# Reshaping a nanobody interface with HypA

The starting design was a nanobody that sat against a helical face and an adjoining loop of the hydrogenase maturation factor HypA from Desulfovibrionaceae. All structures and binding outcomes here were predicted, and none was measured.

Target sequence: MHEISLMSDIMRIATEELVRHGGRRLTLVRVRYGVLNQIVPDAMRMAFDAFIAGTPHEGAALELKEEPLRLRCRGCGKEREAASREEMFRPCPSCGKFAGFECRAGDGIFLDHLEAE

Starting nanobody: QVQLVETGGGSVQAGDSLTLSCAASERIDSFVNIGWYRQVPGKEREPVAALNVLIDVTNYADSVEGRFTISRDNAKNTMYLRMSSLKPEDTAVYYCAAISLDPARGMQRYWGQGTQVTVSS

Predicted starting complex, target first:
Amino acid sequence: MHEISLMSDIMRIATEELVRHGGRRLTLVRVRYGVLNQIVPDAMRMAFDAFIAGTPHEGAALELKEEPLRLRCRGCGKEREAASREEMFRPCPSCGKFAGFECRAGDGIFLDHLEAE
Amino acid sequence: QVQLVETGGGSVQAGDSLTLSCAASERIDSFVNIGWYRQVPGKEREPVAALNVLIDVTNYADSVEGRFTISRDNAKNTMYLRMSSLKPEDTAVYYCAAISLDPARGMQRYWGQGTQVTVSS
């Protein structure tokens, strides 16, 4: 499962941050991810639960925050939220040019926040 | 169906070492989490040690940290619990456990049958 590998990376970072700050037990992990990453939330939750089972972190909460796709027109520089990746292959709705788009947000998976005791 | 079989339990004296083994019917690296639990009569089964298979991160209960070590041998499909500096309070039935994630069935949890460890003072 793609989400198992992604959660593995997140939890490696989370445990490293926990140790650095002297904590012993995670209570909250928040993951922020872009719509382009095609994350299945239930799979992420199952992977998280499997990671913390039998550890001091058992009972920790997982928060998943999906970020919208944000594009900037290379022709006119205007930014907007986009509904789908398909909008990257159309003329800019503001200037009408087919100059291409730069993805400003909505692509990436990050450990956004953690809480620990 | 995954089968887990513990061996290596027995009676020892306080301060002794003992190593438990758990043979799996599937490859160890097909699980996401493996671990050991123990149960004292009249109490709930409690976690002792866990190993995240994908990133090799170990976690231990406070009562055994520094004395117990979880490990695995992928070639033998076996996980281990090396217990040193044993105390009478470590007396319990020890269970190995494994978790797999299956796209069709979700999270699957498997248990061994248990092996008795008795530590005399």

With each chain numbered sequentially, the binder's CDR1 placed V32 against target A50, while N33 hydrogen-bonded to the backbone of target A50 and A53. CDR2 laid I55 across target S8, M11, R12 and F51, and CDR3 gathered I99, L101 and M107 around target A50. Framework residues Y37 and P47 met target G54, and framework D62 formed a salt bridge with target R24.

Every swap was made in the binder, on the best design so far, called the parent sequence.

## Round 1: A50→N + L101→V

This pair scored above the starting design and became the parent sequence. In CDR2, alanine had only grazed the target, whereas asparagine hydrogen-bonded to the backbone of target A53 and rested on T55. In CDR3, leucine had touched target M1, I4, M46, A47 and A50, and the shorter valine kept I4 and M46. Either a new polar contact or an easier hydrophobic fit could have helped, and this round could not separate them.

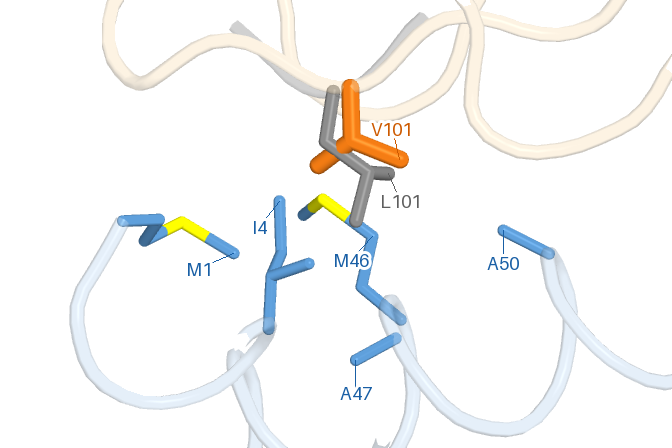
L101→V, with the old side chain in gray, the new one in orange, and target M1, I4, M46, A47 and A50 in blue. Dashes in these pictures mark polar contacts in a single prediction; the discussion ignores those that don't recur across predictions.

## Round 2: N52→L

The swap was expected to enhance affinity and was carried forward. Both side chains at this CDR2 position lay against target F51, but leucine probably suited the aromatic ring better than a polar amide did. The gain came even though binder L54 lost its own contact with that ring.

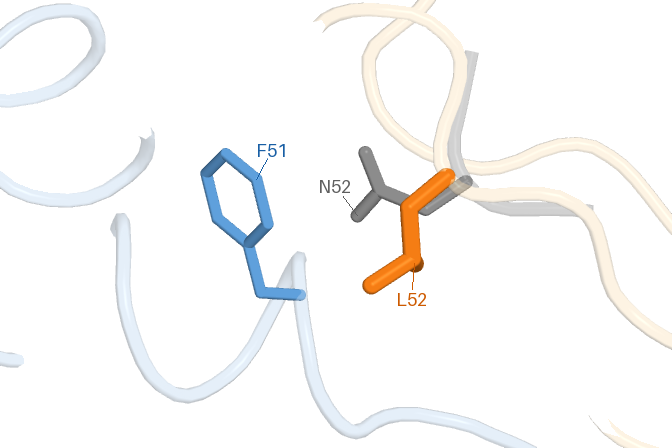
N52→L beside target F51.

## Round 3: D29→S

Predicted affinity was essentially unchanged, so the parent sequence stayed. Neither side chain at this CDR1 position engaged the target consistently, which probably explains why removing the charge mattered little.

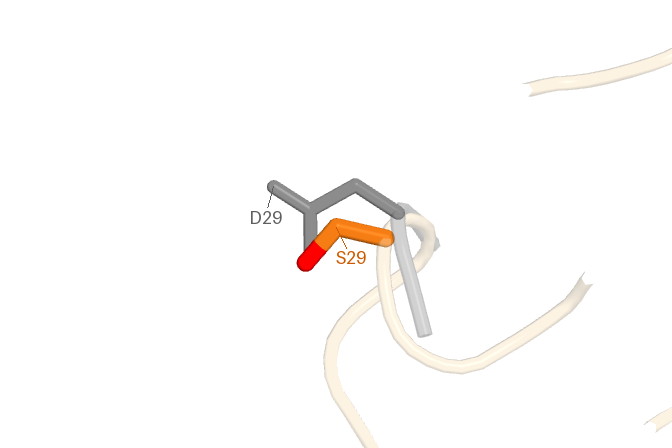
D29→S, with no target residue near enough to draw.

## Round 4: V32→M + I55→W + V101→F

The variant scored far below the parent sequence and was dropped. Binder V32 had fitted against target I4, A50 and F51, binder I55 against target S8, M11 and R12, and binder V101 against target M1, I4 and M46. Enlarging a side chain in every CDR may have crowded the helical face, but no reliable complex emerged to show where.

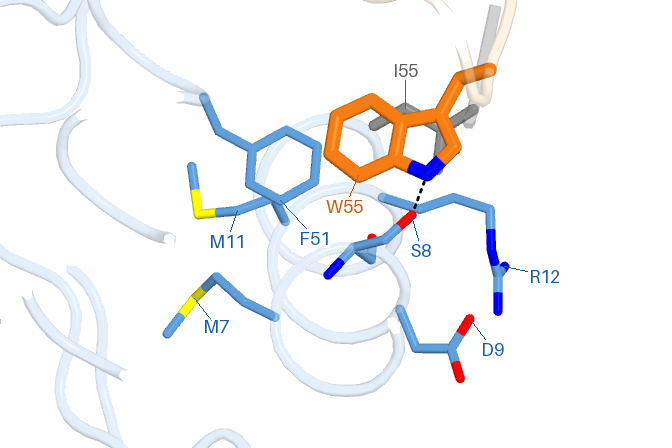
I55→W among target M7, S8, D9, M11, R12 and F51.

## Round 5: N33→V + R109→S

These swaps were expected to reduce affinity sharply and were discarded. The binder could no longer be placed with confidence. Valine lacks the amide with which binder N33 had bonded to the backbone of target A50 and A53. That made it the likelier cause, since R109 in CDR3 had merely brushed target A53.

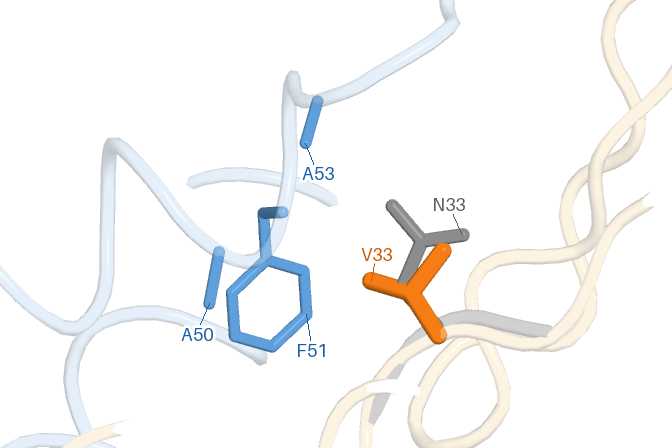
N33→V laid onto the earlier design's pose, beside target A50, F51 and A53.

## Round 6: N33→F + I99→L + M107→L

This combination scored far below the parent sequence, which was retained. Phenylalanine put a bulky ring in place of the hydrogen-bonding amide. In CDR3, the leucines reshaped I99, which had touched target A50, and M107, which had spanned target M46, D49 and A50. Without a dependable pose, the damage could not be apportioned.

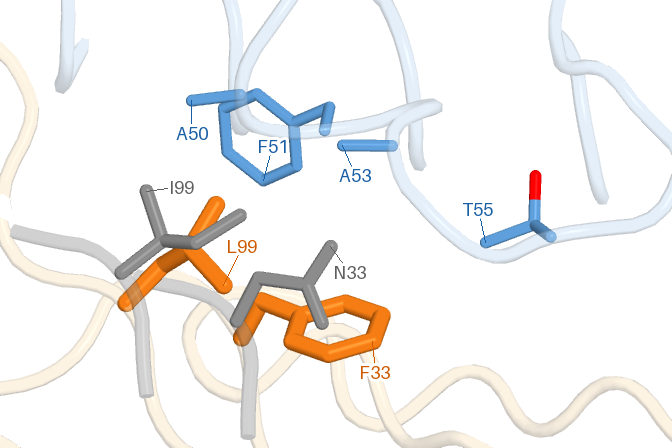
N33→F + I99→L near target A50, F51, A53 and T55.

## Round 7: N50→Y + I55→L

Expected to reduce affinity greatly, this CDR2 pair was set aside. Tyrosine lay on target T55 and P56, where asparagine had engaged target A53, G54 and T55. Leucine kept target S8 and R12 but traded M11 for F51. Binder V57 also lost target T15, and binder N59 lost target T55, suggesting that the new shapes disturbed the seating of the whole loop.

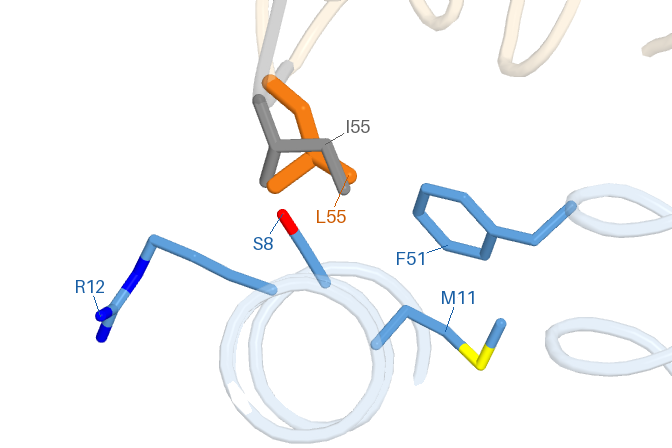
I55→L with target S8, M11, R12 and F51.

## Round 8: D102→S

Serine scored about level with the parent sequence and was not adopted. The CDR3 aspartate had no stable partner on the target, and its replacement only skimmed target M1, so little was lost or gained.

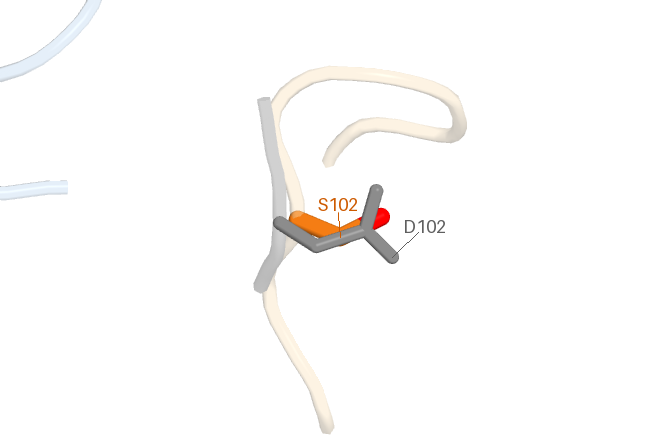
D102→S, with no target residue within drawing distance.

## Round 9: N50→A

Restoring alanine left predicted affinity about the same, and the parent sequence kept N50. Alanine gave up the hydrogen bond to target A53 and barely reached target G54 and T55, so those contacts appeared dispensable. This pointed to L101→V as the useful swap in round 1, although binder L52 had arrived in the meantime.

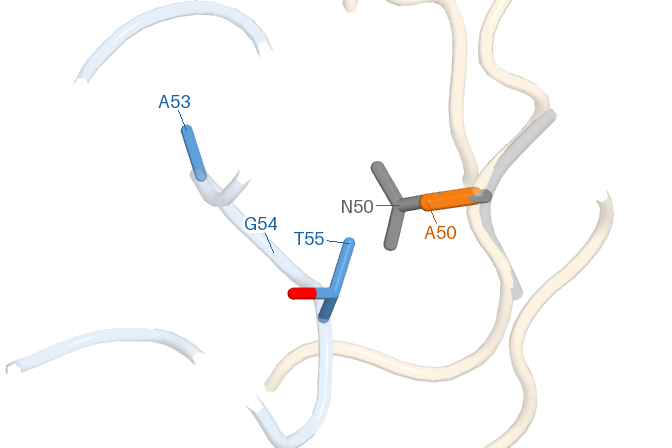
N50→A next to target A53, G54 and T55.

## Round 10: L54→N + I55→Q

The pair scored below the parent sequence and was rejected. In CDR2, asparagine lost leucine's contact with target S8. Glutamine hydrogen-bonded to target S8 and touched F51, but gave up isoleucine's packing against target M11 and R12. Binder V32 also lost target A50 and F51, and binder Y37 lost target G54. The new hydrogen bond apparently did not repay the lost nonpolar packing.

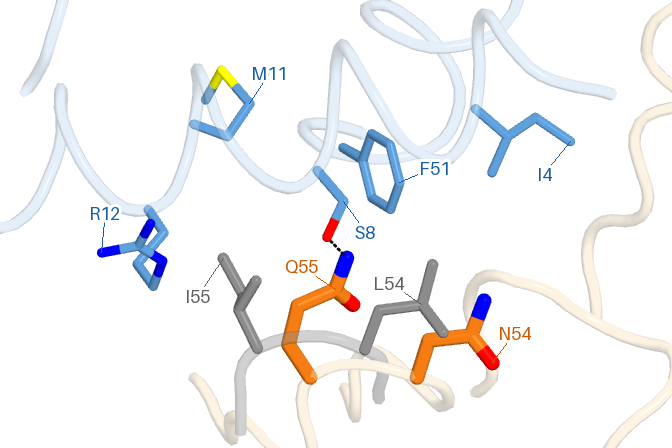
L54→N + I55→Q with target I4, S8, M11, R12 and F51.

## Round 11: R109→F

No appreciable change in affinity was expected, and arginine stayed. Phenylalanine turned a glancing CDR3 contact with target A53 into a fuller one, but covering so small a side chain probably offered little.

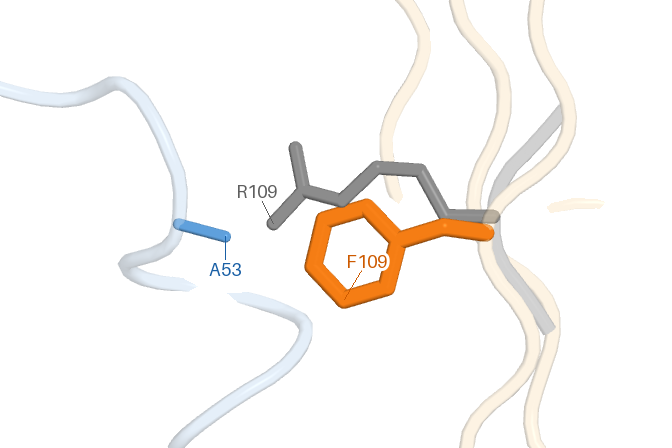
R109→F beside target A53.

## Round 12: V32→L + N50→L + V57→I

Together these scored far below the parent sequence and went no further. Binder V32 had nestled against target I4, A50 and F51, binder N50 against target A53 to T55, and binder V57 against target T15. Extra hydrophobic bulk may have spoiled a close fit, though the variant gave no trustworthy pose in which to check.

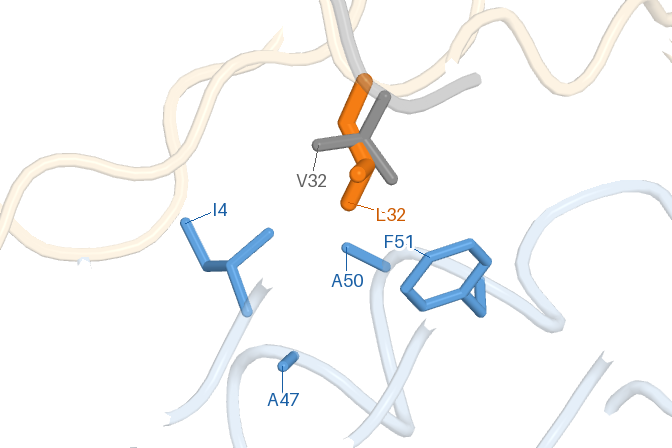
V32→L among target I4, A47, A50 and F51.

## Round 13: V32→I + N50→S + R109→G

This set was expected to reduce affinity substantially and was not kept. Isoleucine retained valine's contacts with target I4, A50 and F51. Serine lost the bond to target A53 and only grazed G54 and T55, while glycine removed a marginal touch on target A53. Since round 9 had shed the same bond harmlessly, the contacts did not explain so large a fall.

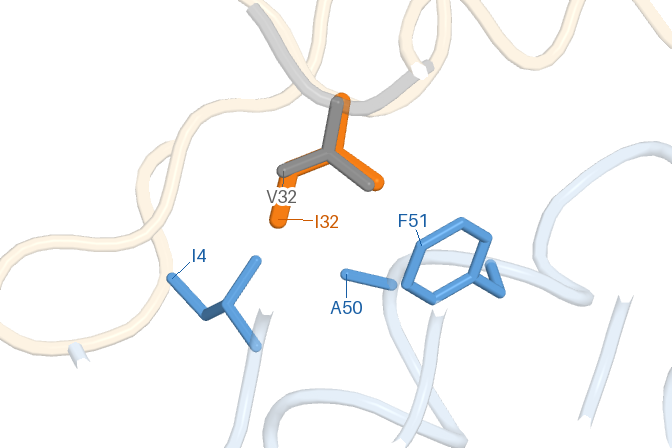
V32→I against target I4, A50 and F51.

## Round 14: L54→P + T58→K + N59→T

These CDR2 swaps scored above the parent sequence, and all were carried forward. Where leucine had touched target S8, proline lay on target F51. Binder position 58 still had no steady contact, and T59 kept asparagine's contacts with target T55 and P56.

Nearby, binder N33 gained a hydrogen bond to the backbone of target F51, and binder I55 reached that residue too. Binder N50 let go of target T55, and binder V57 of target T15. Proline may have stiffened the loop in a shape that closed around target F51, but no swap was tested alone.

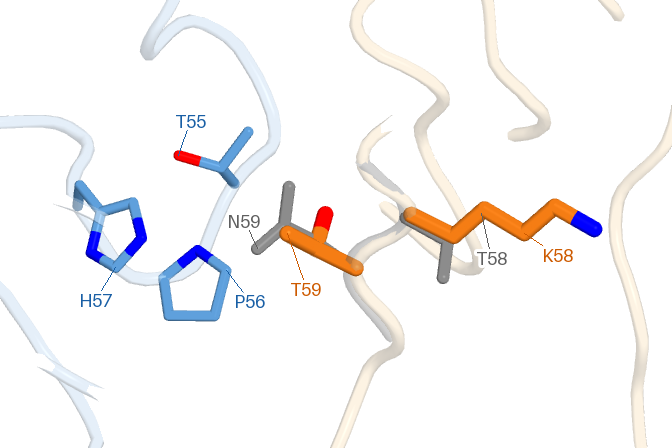
T58→K + N59→T near target T55, P56 and H57.

## Round 15: N33→I

On its own, this swap was expected to reduce affinity drastically, so asparagine remained. Binder N33 had bonded to the backbone of target A50, F51 and A53 at the end of a helix, where carbonyl groups are often left available. Isoleucine's side chain could not satisfy them, and no convincing pose was found. The same loss plausibly contributed in rounds 5 and 6.

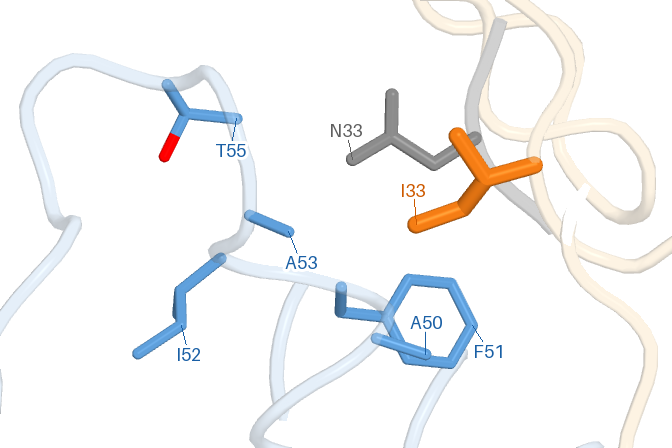
N33→I with target A50, F51, I52, A53 and T55.

## Round 16: N50→S + G106→M + M107→L

The variant scored far below the parent sequence and was abandoned. Binder N50 had rested on target G54. In CDR3, G106 had just reached target M46, and M107 had stretched over target M46, D49 and A50. Replacing glycine may have strained the loop, or branched leucine may have fitted less well than flexible methionine, but the modelled complex was too uncertain to tell.

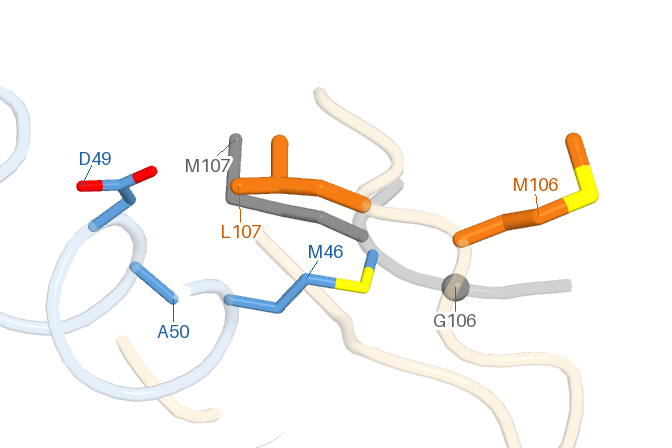
G106→M + M107→L beside target M46, D49 and A50.

## The final design and what HypA wants from a binder

The best design came from round 14 and scored far above the start. It carried A50→N + N52→L + L54→P + T58→K + N59→T + L101→V, and its interface was predicted with confidence.

Final sequence: QVQLVETGGGSVQAGDSLTLSCAASERIDSFVNIGWYRQVPGKEREPVANLLVPIDVKTYADSVEGRFTISRDNAKNTMYLRMSSLKPEDTAVYYCAAISVDPARGMQRYWGQGTQVTVSS

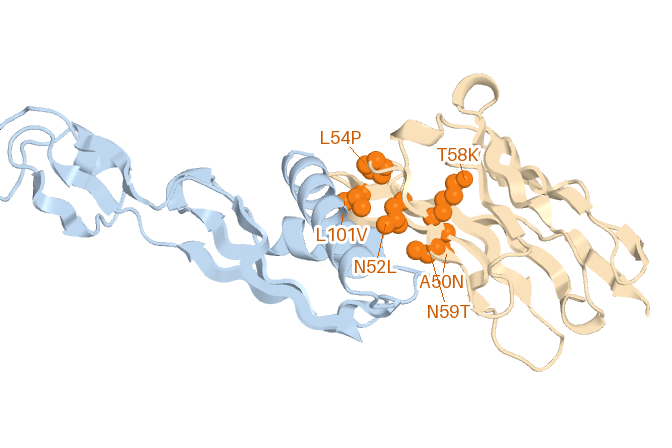
The final complex, with the target in pale blue, the binder in pale orange, and side chains that differ from the start as orange spheres.

The predictions favored a polar anchor within a closely fitted nonpolar surface. Binder N33 held the target backbone, while binder V32, L52, P54 and I55 surrounded target F51. Binder V101 covered target M1, I4 and M46, with binder I99 and M107 on target A50. Framework D62 and E65 formed salt bridges with target R24, though their value was never tested.

The predictions therefore favored asparagine at binder position 33, leucine at 52, and compact aliphatic side chains at 32, 55 and 101. Binder positions 29, 50, 102 and 109 each tolerated a lone swap without gain. Replacing N33 with a hydrophobic residue was the clearest thing to avoid. Added bulk at 32, polar residues at 54 and 55, and leucine at 107 also fared poorly, although only ever in combination with other swaps.